Single swaps in a helical minibinder against an ABM domain-containing protein

Target, an ABM domain-containing protein from Actinomycetota (possibly a single domain of it): MAGFVQIIEMKTSRYDEVDKLTDEWRAQTQGRRATGRAMVTKDRDTPNTYVVVVEFPSHEAAMKNNDLPETAQFAEQMAKLCDAPPTFRNLDLEKVESD

Starting binder, a minibinder of 94 residues: NEEIEELEEEIRDLEKMVAWLMAFLGALWRMYRAVQRELREMEENGDEDEEEIERKERQMRRLMRKIQRIQRRIEELREEIEELEEELEEARRQ

Predicted structure:
Amino acid sequence: MAGFVQIIEMKTSRYDEVDKLTDEWRAQTQGRRATGRAMVTKDRDTPNTYVVVVEFPSHEAAMKNNDLPETAQFAEQMAKLCDAPPTFRNLDLEKVESD
Amino acid sequence: NEEIEELEEEIRDLEKMVAWLMAFLGALWRMYRAVQRELREMEENGDEDEEEIERKERQMRRLMRKIQRIQRRIEELREEIEELEEELEEARRQ
């Protein structure tokens, strides 16, 4: 499935609001996003820190998702809810193993 | 002062937006450079797959358009911050 993974680290004390905003963005963009699973995790060791792992079929698919007009507005709204700018890691998927 | 506090909060919000967009812009630039590297590798290897080259060139153009839109938005936000900072100075002199 995923040949490209983006990892996004966010710092927020307002995760409930972030979650609602994300739900709204997903509803607005339904059927138009580059397909991929997204997993939201909370860092157990660092307070108010969330790591989102987004899977895409390819680097190209991720670039297509960035073209959605709602994504810039979403980022601006997220900024108000966060305590620091996010970090992004762009990763090629090398291998998937499962038991 | 309520006016001062409101202006300070607005400025803080806009500064957060700029910082977020700068981080996003960095991610977009890294994606752009990744495609650029792939094209250079194809050239070095003598790969003349014209369809793949054109596809990557289209990807770079789409990324550049997005990068430019984000850059313009950052400029707009910085102008708003400058205007609010002038208002804040005026409010503080009262």
């Amino acid at each position: 499935m995923a040949g490209f993974v983006q990892i996004i680290e966010m710092k927020t004390s307002r995760y409930d609001e972030v979650d609602k905003l994300t739900d709204e963005w997903r509803a607005q963009t339904q059927g138009r996003r580059a397909t991929g699973r997204a997993m939201v995790t909370k860092d157990r060791d660092t307070p108010n820190t969330y790591v989102v792992v987004v899977e895409f079929p390819s680097h190209e698919a991720a670039m297509k998702n960035n073209d959605l007009p709602e994504t810039a507005q979403f980022a601006e709204q997220m900024a108000k809810l966060c305590d620091a700018p996010p970090t992004f890691r762009n990763l090629d998927l090398e291998k998937v193993e499962s038991d | 002062n309520e006016e001062i506090e409101e202006l300070e909060e607005e400025i803080r919000d806009l500064e957060k937006m700029v910082a977020w967009l700068m981080a996003f812009l960095g991610a977009l630039w890294r994606m752009y450079r990744a495609v650029q590297r792939e094209l250079r590798e194809m050239e070095e290897n003598g790969d003349e797959d014209e369809e793949e080259i054109e596809r990557k060139e289209r990807q770079m153009r789409r990324l550049m358009r997005k990068i430019q839109r984000i850059q313009r938005r950052i400029e707009e936000l910085r102008e708003e911050i400058e205007e609010l900072e002038e208002e804040l100075e005026e409010a503080r002199r009262q």

The site on the target includes a helical stretch from H59 to D67, a second from T71 to K80, a loop carrying C82, A84, P85 and P86, and the strand residues Q6, F88 and N90. The binder's first helix lies across this surface, with its W20 among the target's A75, M78, A79, C82 and P86. Its second helix meets the target's E60, M63, N66 and E76. All structures and outcomes here are computed rather than measured, so real binding may differ. Each round makes one swap in the parent sequence, meaning the best design up to that point, and is compared with it.

Round 1 tests M17->H, and the predicted effect on affinity is detrimental. In the binder's first helix, M17 rests against the target's E76 and A79, whereas histidine reaches only E76. The neighbouring binder residue K16 also loses its hydrogen bond to the backbone of target C82. A flat, polar ring probably covers the methyl group of A79 less well than a flexible, nonpolar chain does. The parent sequence keeps M17.

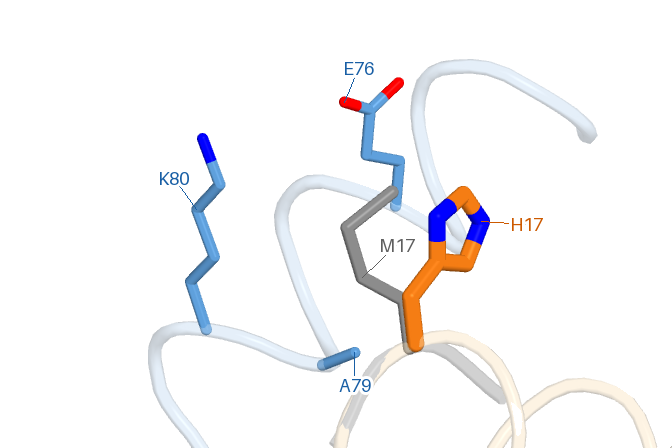
Binder swap M17->H beside target E76, A79 and K80, with the old side chain in gray, the new one in orange and target residues in blue. Only one of the repeated predictions is pictured each time, with dashes for its possible hydrogen bonds; the text goes by what most predictions agree on, which may be fewer bonds.

In round 2, owing to K16->Y, the modelled complex weakens sharply. The binder's K16, on the first helix, lies against target A79 and donates a hydrogen bond to the backbone of C82. With tyrosine, the binder has no reliable placement on the target, so there are no new contacts to examine. Loss of the lysine's amino group is a plausible cause, and the swap is dropped.

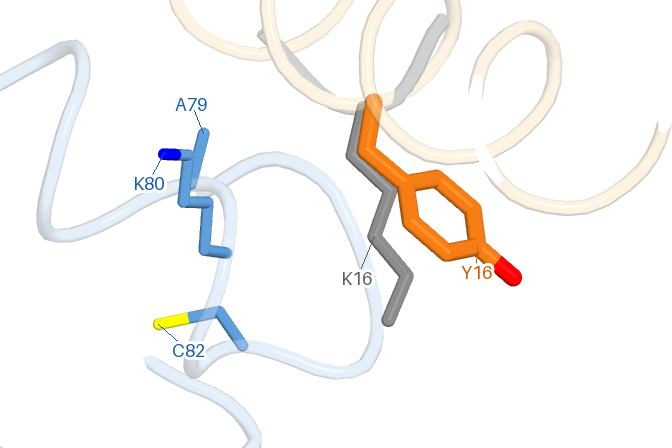
Binder swap K16->Y near target A79, K80 and C82.

Round 3 makes K16->I, which is expected to weaken the complex greatly. Once more the bound arrangement is too uncertain to interpret. Isoleucine is nonpolar and could in principle cover target A79, but its side chain cannot donate a hydrogen bond to the C82 backbone. This suggests that hydrophobic contact alone does not replace the binder's lysine, which stays.

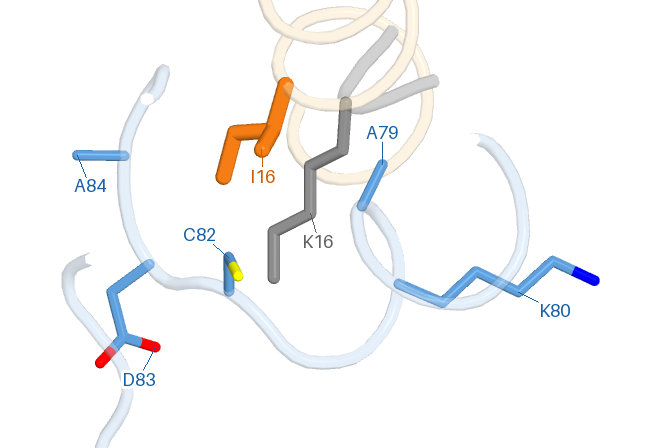
Binder swap K16->I near target A79, K80, C82, D83 and A84.

Judged against the parent sequence, A27->F in round 4 confers diminished predicted binding. The binder's A27, further along the first helix, touches target F88. Phenylalanine keeps that contact and extends to the target's Q6, N66 and N90, but binder A19, M31 and V35 lose touch with target P85, F4 and M63, respectively. The large ring may displace the helix while crowding polar groups to which it offers no hydrogen bond. The swap is not kept.

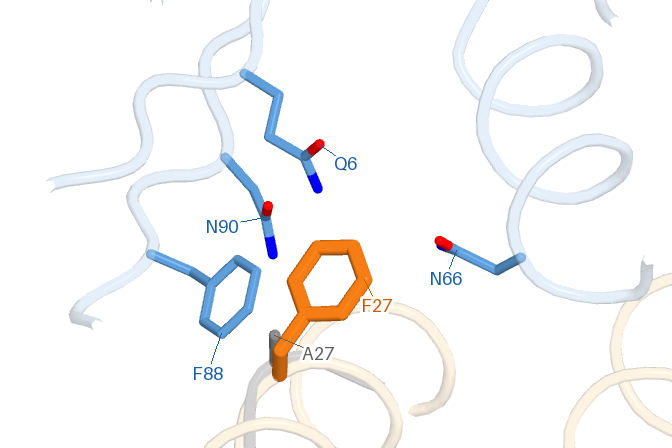
Binder swap A27->F among target Q6, N66, F88 and N90.

Round 5 tests Q59->K, and the computed effect on affinity is strongly detrimental. In the binder's second helix, Q59 hydrogen-bonds to target E60 and lies against both E60 and M63. Lysine remains close to both, but its hydrogen bond goes to the target's H59 instead. A positive charge might seem well suited to a nearby glutamate, yet no salt bridge appears. The geometry of the amide may matter more than charge here, although the contacts do not fully explain so large a loss. The binder keeps Q59.

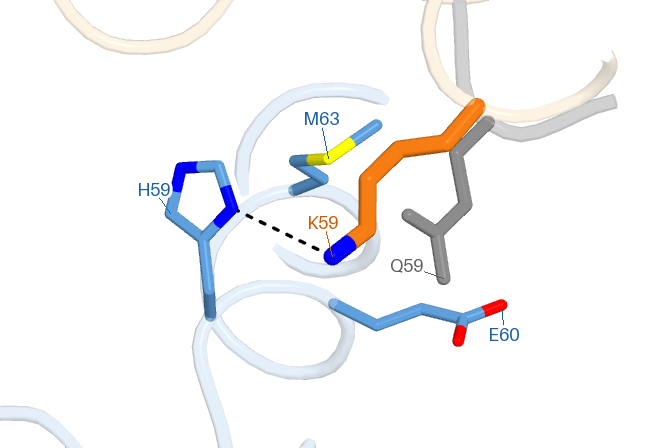
Binder swap Q59->K beside target H59, E60 and M63.

In round 6, K16->E leaves the predicted complex much weaker. No dependable binding arrangement emerges to replace the one in which binder K16 meets target A79 and C82. A carboxylate cannot donate a hydrogen bond to a backbone carbonyl and would tend to be repelled by it. Aromatic, aliphatic and acidic replacements all fare badly, which points to a need for the lysine's long reach and positive tip. K16 is retained.

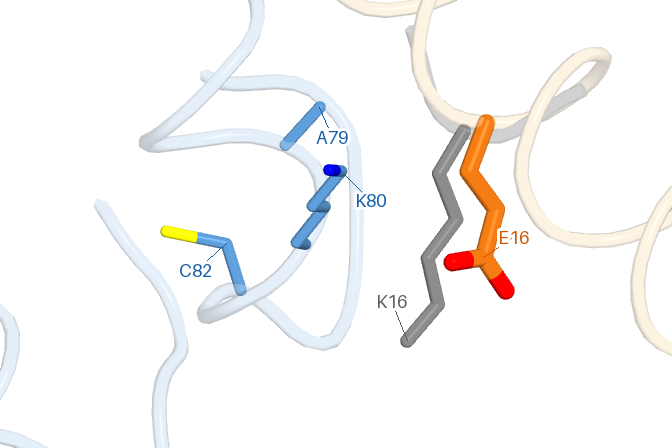
Binder swap K16->E near target A79, K80 and C82.

Round 7 makes A27->N, which is expected to strengthen the complex. Asparagine preserves the contact that alanine makes with target F88 and adds a hydrogen bond to N90 on the same strand. Binder A19 and M31 lose contacts here just as they do with phenylalanine, so those losses alone cannot explain the result of round 4. The likelier distinction is that a compact amide fits the space and gives the target's N90 a polar partner. A27->N enters the parent sequence.

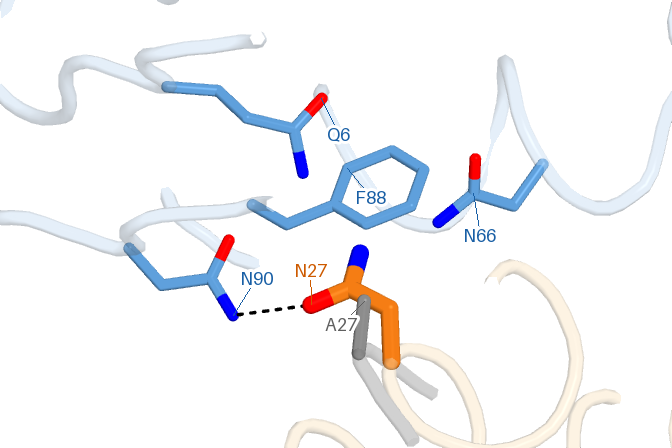
Binder swap A27->N among target Q6, N66, F88 and N90.

Relative to this new parent sequence, R30->Y in round 8 confers greatly diminished binding in the model. The binder's R30, about one helical turn from N27, hydrogen-bonds to the backbone of target F88. Tyrosine gives up that bond and leans against target N90, and the bond from binder K16 to target C82 also disappears. Arginine's long, flexible donor group probably reaches the strand backbone in a way that a rigid ring cannot. R30 stays.

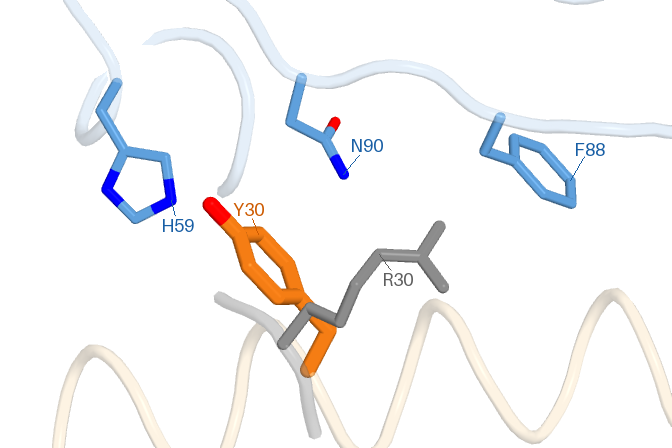
Binder swap R30->Y near target H59, F88 and N90.

Round 9 tests A23->D, and the expected effect on affinity is severely detrimental. The binder's A23 sits in the first helix directly against P86 in the target's loop. With aspartate, the binder cannot be positioned on the target with any confidence. A likely reason is that a larger, charged group would have to shed water in a tight, nonpolar spot with nothing to compensate it. The swap is discarded.

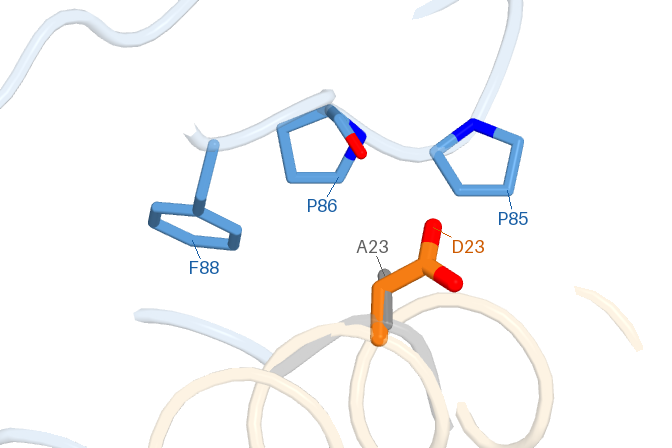
Binder swap A23->D near target P85, P86 and F88.

In round 10, with L28->Y, the modelled complex stays about as strong as before. The binder's L28, in the first helix, lies against target N66. Tyrosine maintains that contact and adds a hydrogen bond to the N66 backbone, while binder F24 shifts away from N66 toward the target's A75 and F88. These gains and losses may simply balance, and the parent sequence keeps L28.

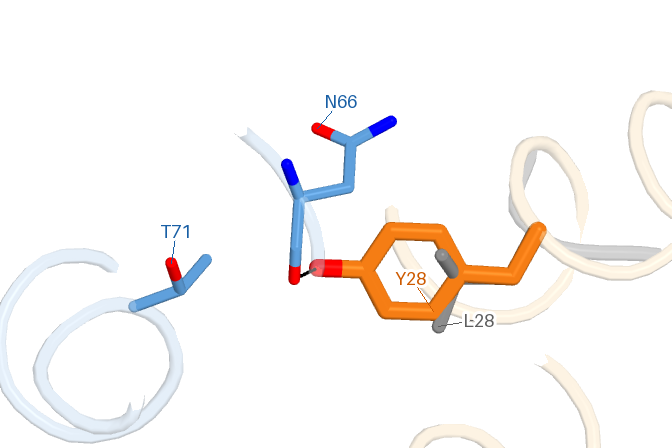
Binder swap L28->Y beside target N66 and T71.

Round 11 makes L28->Q, which is expected to leave the complex essentially unchanged. Glutamine trades the leucine's nonpolar contact with target N66 for a hydrogen bond to the same residue. Elsewhere, binder F24 again moves toward target A75, and binder K16 loses its bond to target C82, so that loss does not always bring a penalty. Position 28 appears to tolerate quite different side chains, and the swap is not carried forward.

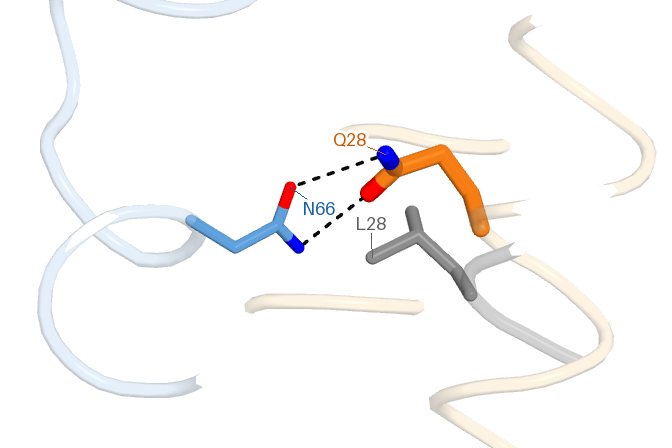
Binder swap L28->Q beside target N66.

Compared with the parent sequence, W20->L in round 12 confers far poorer predicted binding. The binder's W20 fits between a target helix and the following loop, touching A75, M78, A79, C82, P85 and P86 and hydrogen-bonding to the backbone of A84. Leucine still meets the helix and P86 but falls short of C82 and P85, and it cannot make the hydrogen bond. The pocket seems to need the breadth of the indole ring, and perhaps its NH group too. W20 is retained.

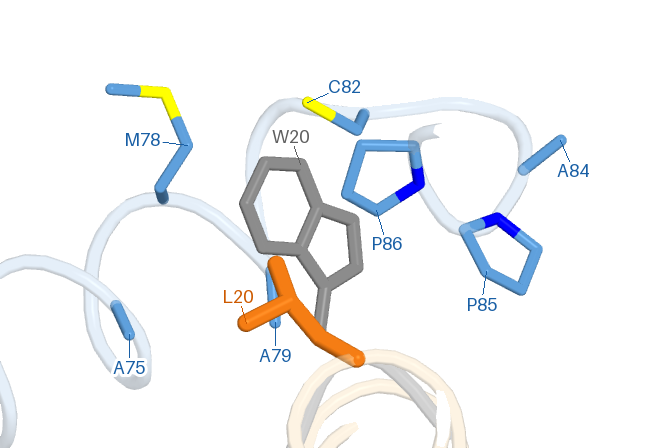
Binder swap W20->L among target A75, M78, A79, C82, A84, P85 and P86.

Round 13 tests A23->V, and the modelled effect on affinity is detrimental. Where alanine touches only target P86, valine also reaches P85 and F88, with no contacts lost elsewhere. The contacts alone therefore do not explain the decline. Taken with the aspartate result, it suggests that there is little room beyond a methyl group, and that added bulk is better tolerated when uncharged. The binder keeps A23.

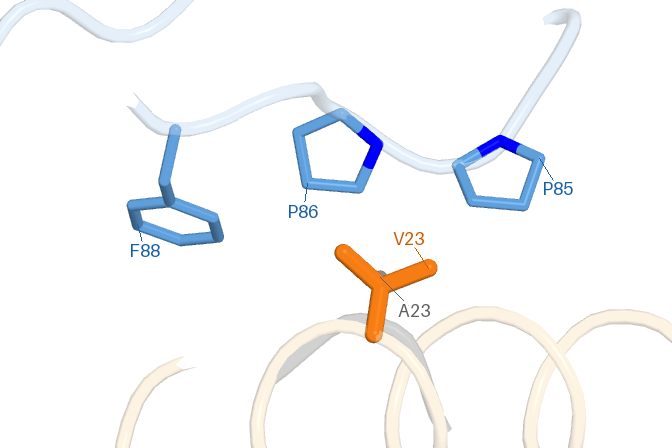
Binder swap A23->V near target P85, P86 and F88.

In round 14, owing to M17->V, the predicted complex strengthens. Valine retains the methionine's contacts with target E76 and A79 and adds K80, although binder W20, L21 and F24 lose touch with target P85, E76 and T71, respectively. A compact, nonpolar side chain may sit more snugly on this helix face, covering A79 and the carbon stems of its charged neighbours. That reading also fits histidine, which misses A79. M17->V joins A27->N in the parent sequence.

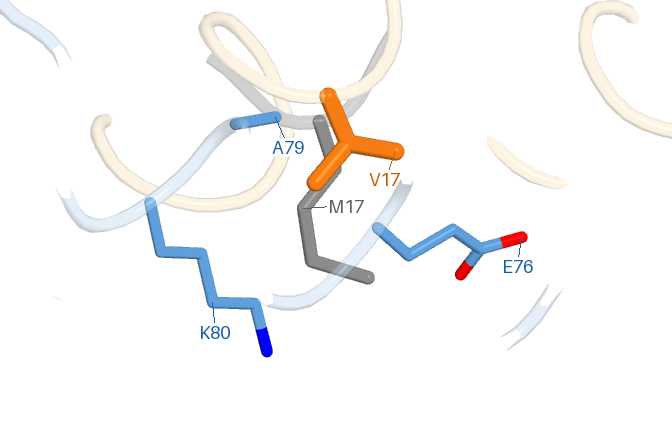
Binder swap M17->V beside target E76, A79 and K80.

Round 15 makes K16->Y in the updated parent sequence, where it is expected to weaken the complex substantially. This time contacts can be examined, and tyrosine makes no lasting one in place of the lysine's hydrogen bond to the target's C82 backbone. Binder V17 also parts from target E76 and K80, and binder D13 from K80. The lysine appears to help hold this end of the first helix against the target, and it stays.

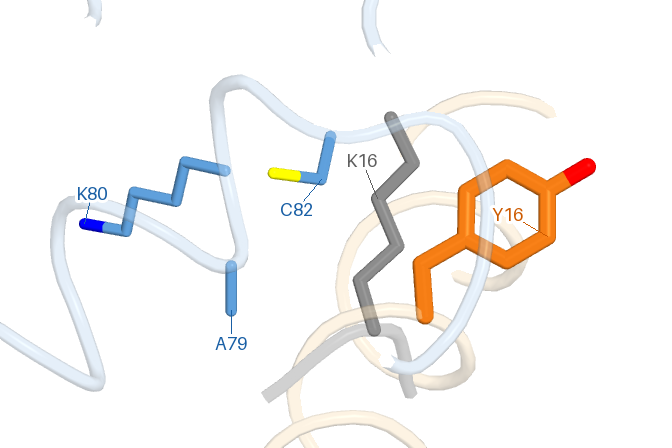
Binder swap K16->Y near target A79, K80 and C82.

Judged against the parent sequence, K66->S in round 16 confers improved computed binding. The binder's K66, in the second helix, hydrogen-bonds to the backbone of the target's N66, while serine bonds to the target's D67. Binder L28, R55 and R73 gain contacts with target N66, E60 and E76, although binder R69 loses a salt bridge to D67 and binder D13 leaves target K80. The short hydroxyl side chain may let the binder settle closer while still supplying a polar partner. K66->S is carried forward.

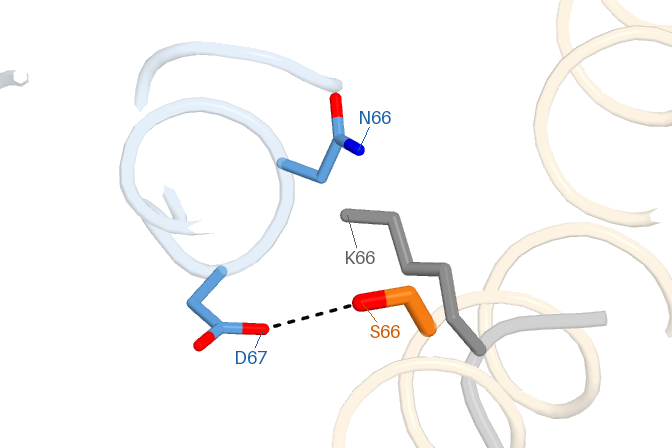
Binder swap K66->S beside target N66 and D67.

Round 17 tests E54->Q, with no appreciable effect on affinity expected. Neither side chain at this position in the binder's second helix makes a persistent contact with the target. The adjacent binder R55 loses its contact with target E60, apparently at little cost. The charge at position 54 seems unimportant, and the parent sequence is unchanged.

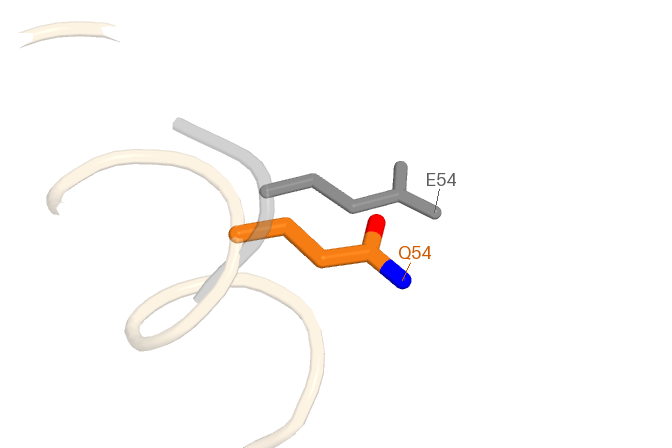
Binder swap E54->Q, with no target residue close enough to be drawn.

In round 18, after E5->R, the modelled complex holds much as before. Position 5 lies near the start of the binder's first helix, where neither glutamate nor arginine engages the target. The charge reversal is probably too far from the site to matter, and it is not adopted.

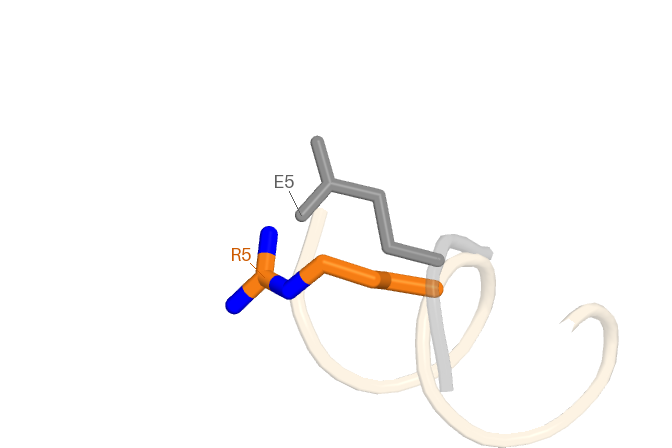
Binder swap E5->R, with no target residue close enough to be drawn.

The best design overall is the one from round 16, carrying M17->V + A27->N + K66->S. It is predicted to bind far better than the starting binder, and its interface is modelled with confidence.

Final binder: NEEIEELEEEIRDLEKVVAWLMAFLGNLWRMYRAVQRELREMEENGDEDEEEIERKERQMRRLMRSIQRIQRRIEELREEIEELEEELEEARRQ

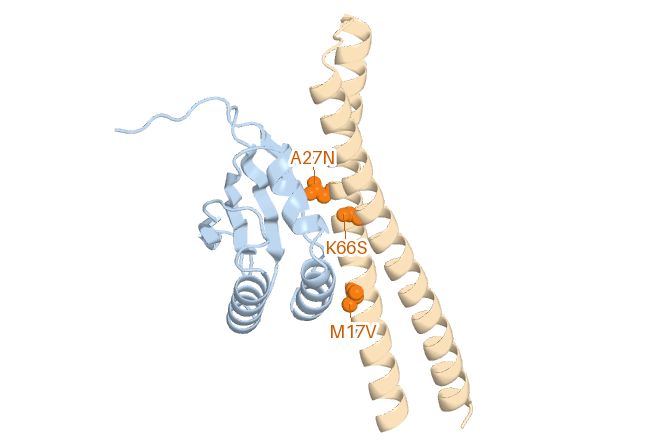
The whole final complex, with the target in pale blue, the binder in pale orange and the side chains that differ from the start as orange spheres.

For this target, the predictions favor a first helix anchored by tryptophan at binder position 20, filling the pocket between the target's A75 to A79 and its C82 to P86 loop. They favor lysine at 16 to reach the target backbone at K80 and C82, a compact nonpolar valine at 17 against E76, A79 and K80, and alanine at 23 against P86. Along the target's strand, asparagine at binder position 27 pairs with N90. Arginine is preferred to tyrosine at 30, although its backbone bond is not among the final contacts. On the second helix, the favored side chains are glutamine at 59 for target E60 and serine at 66 for target D67. Binder R62 and R73 form salt bridges with target D67 and E76, and binder L21, F24, M31 and L63 add packing, but these positions are untested.

The predictions disfavor tyrosine, isoleucine or glutamate at binder position 16, histidine at 17, a smaller leucine at 20, extra bulk or negative charge at 23, a large ring at 27 and lysine at 59. Positions 5, 28 and 54 tolerate the swaps tried. Throughout, a close fit and a well-placed hydrogen bond appear to count for more than simply touching more of the target.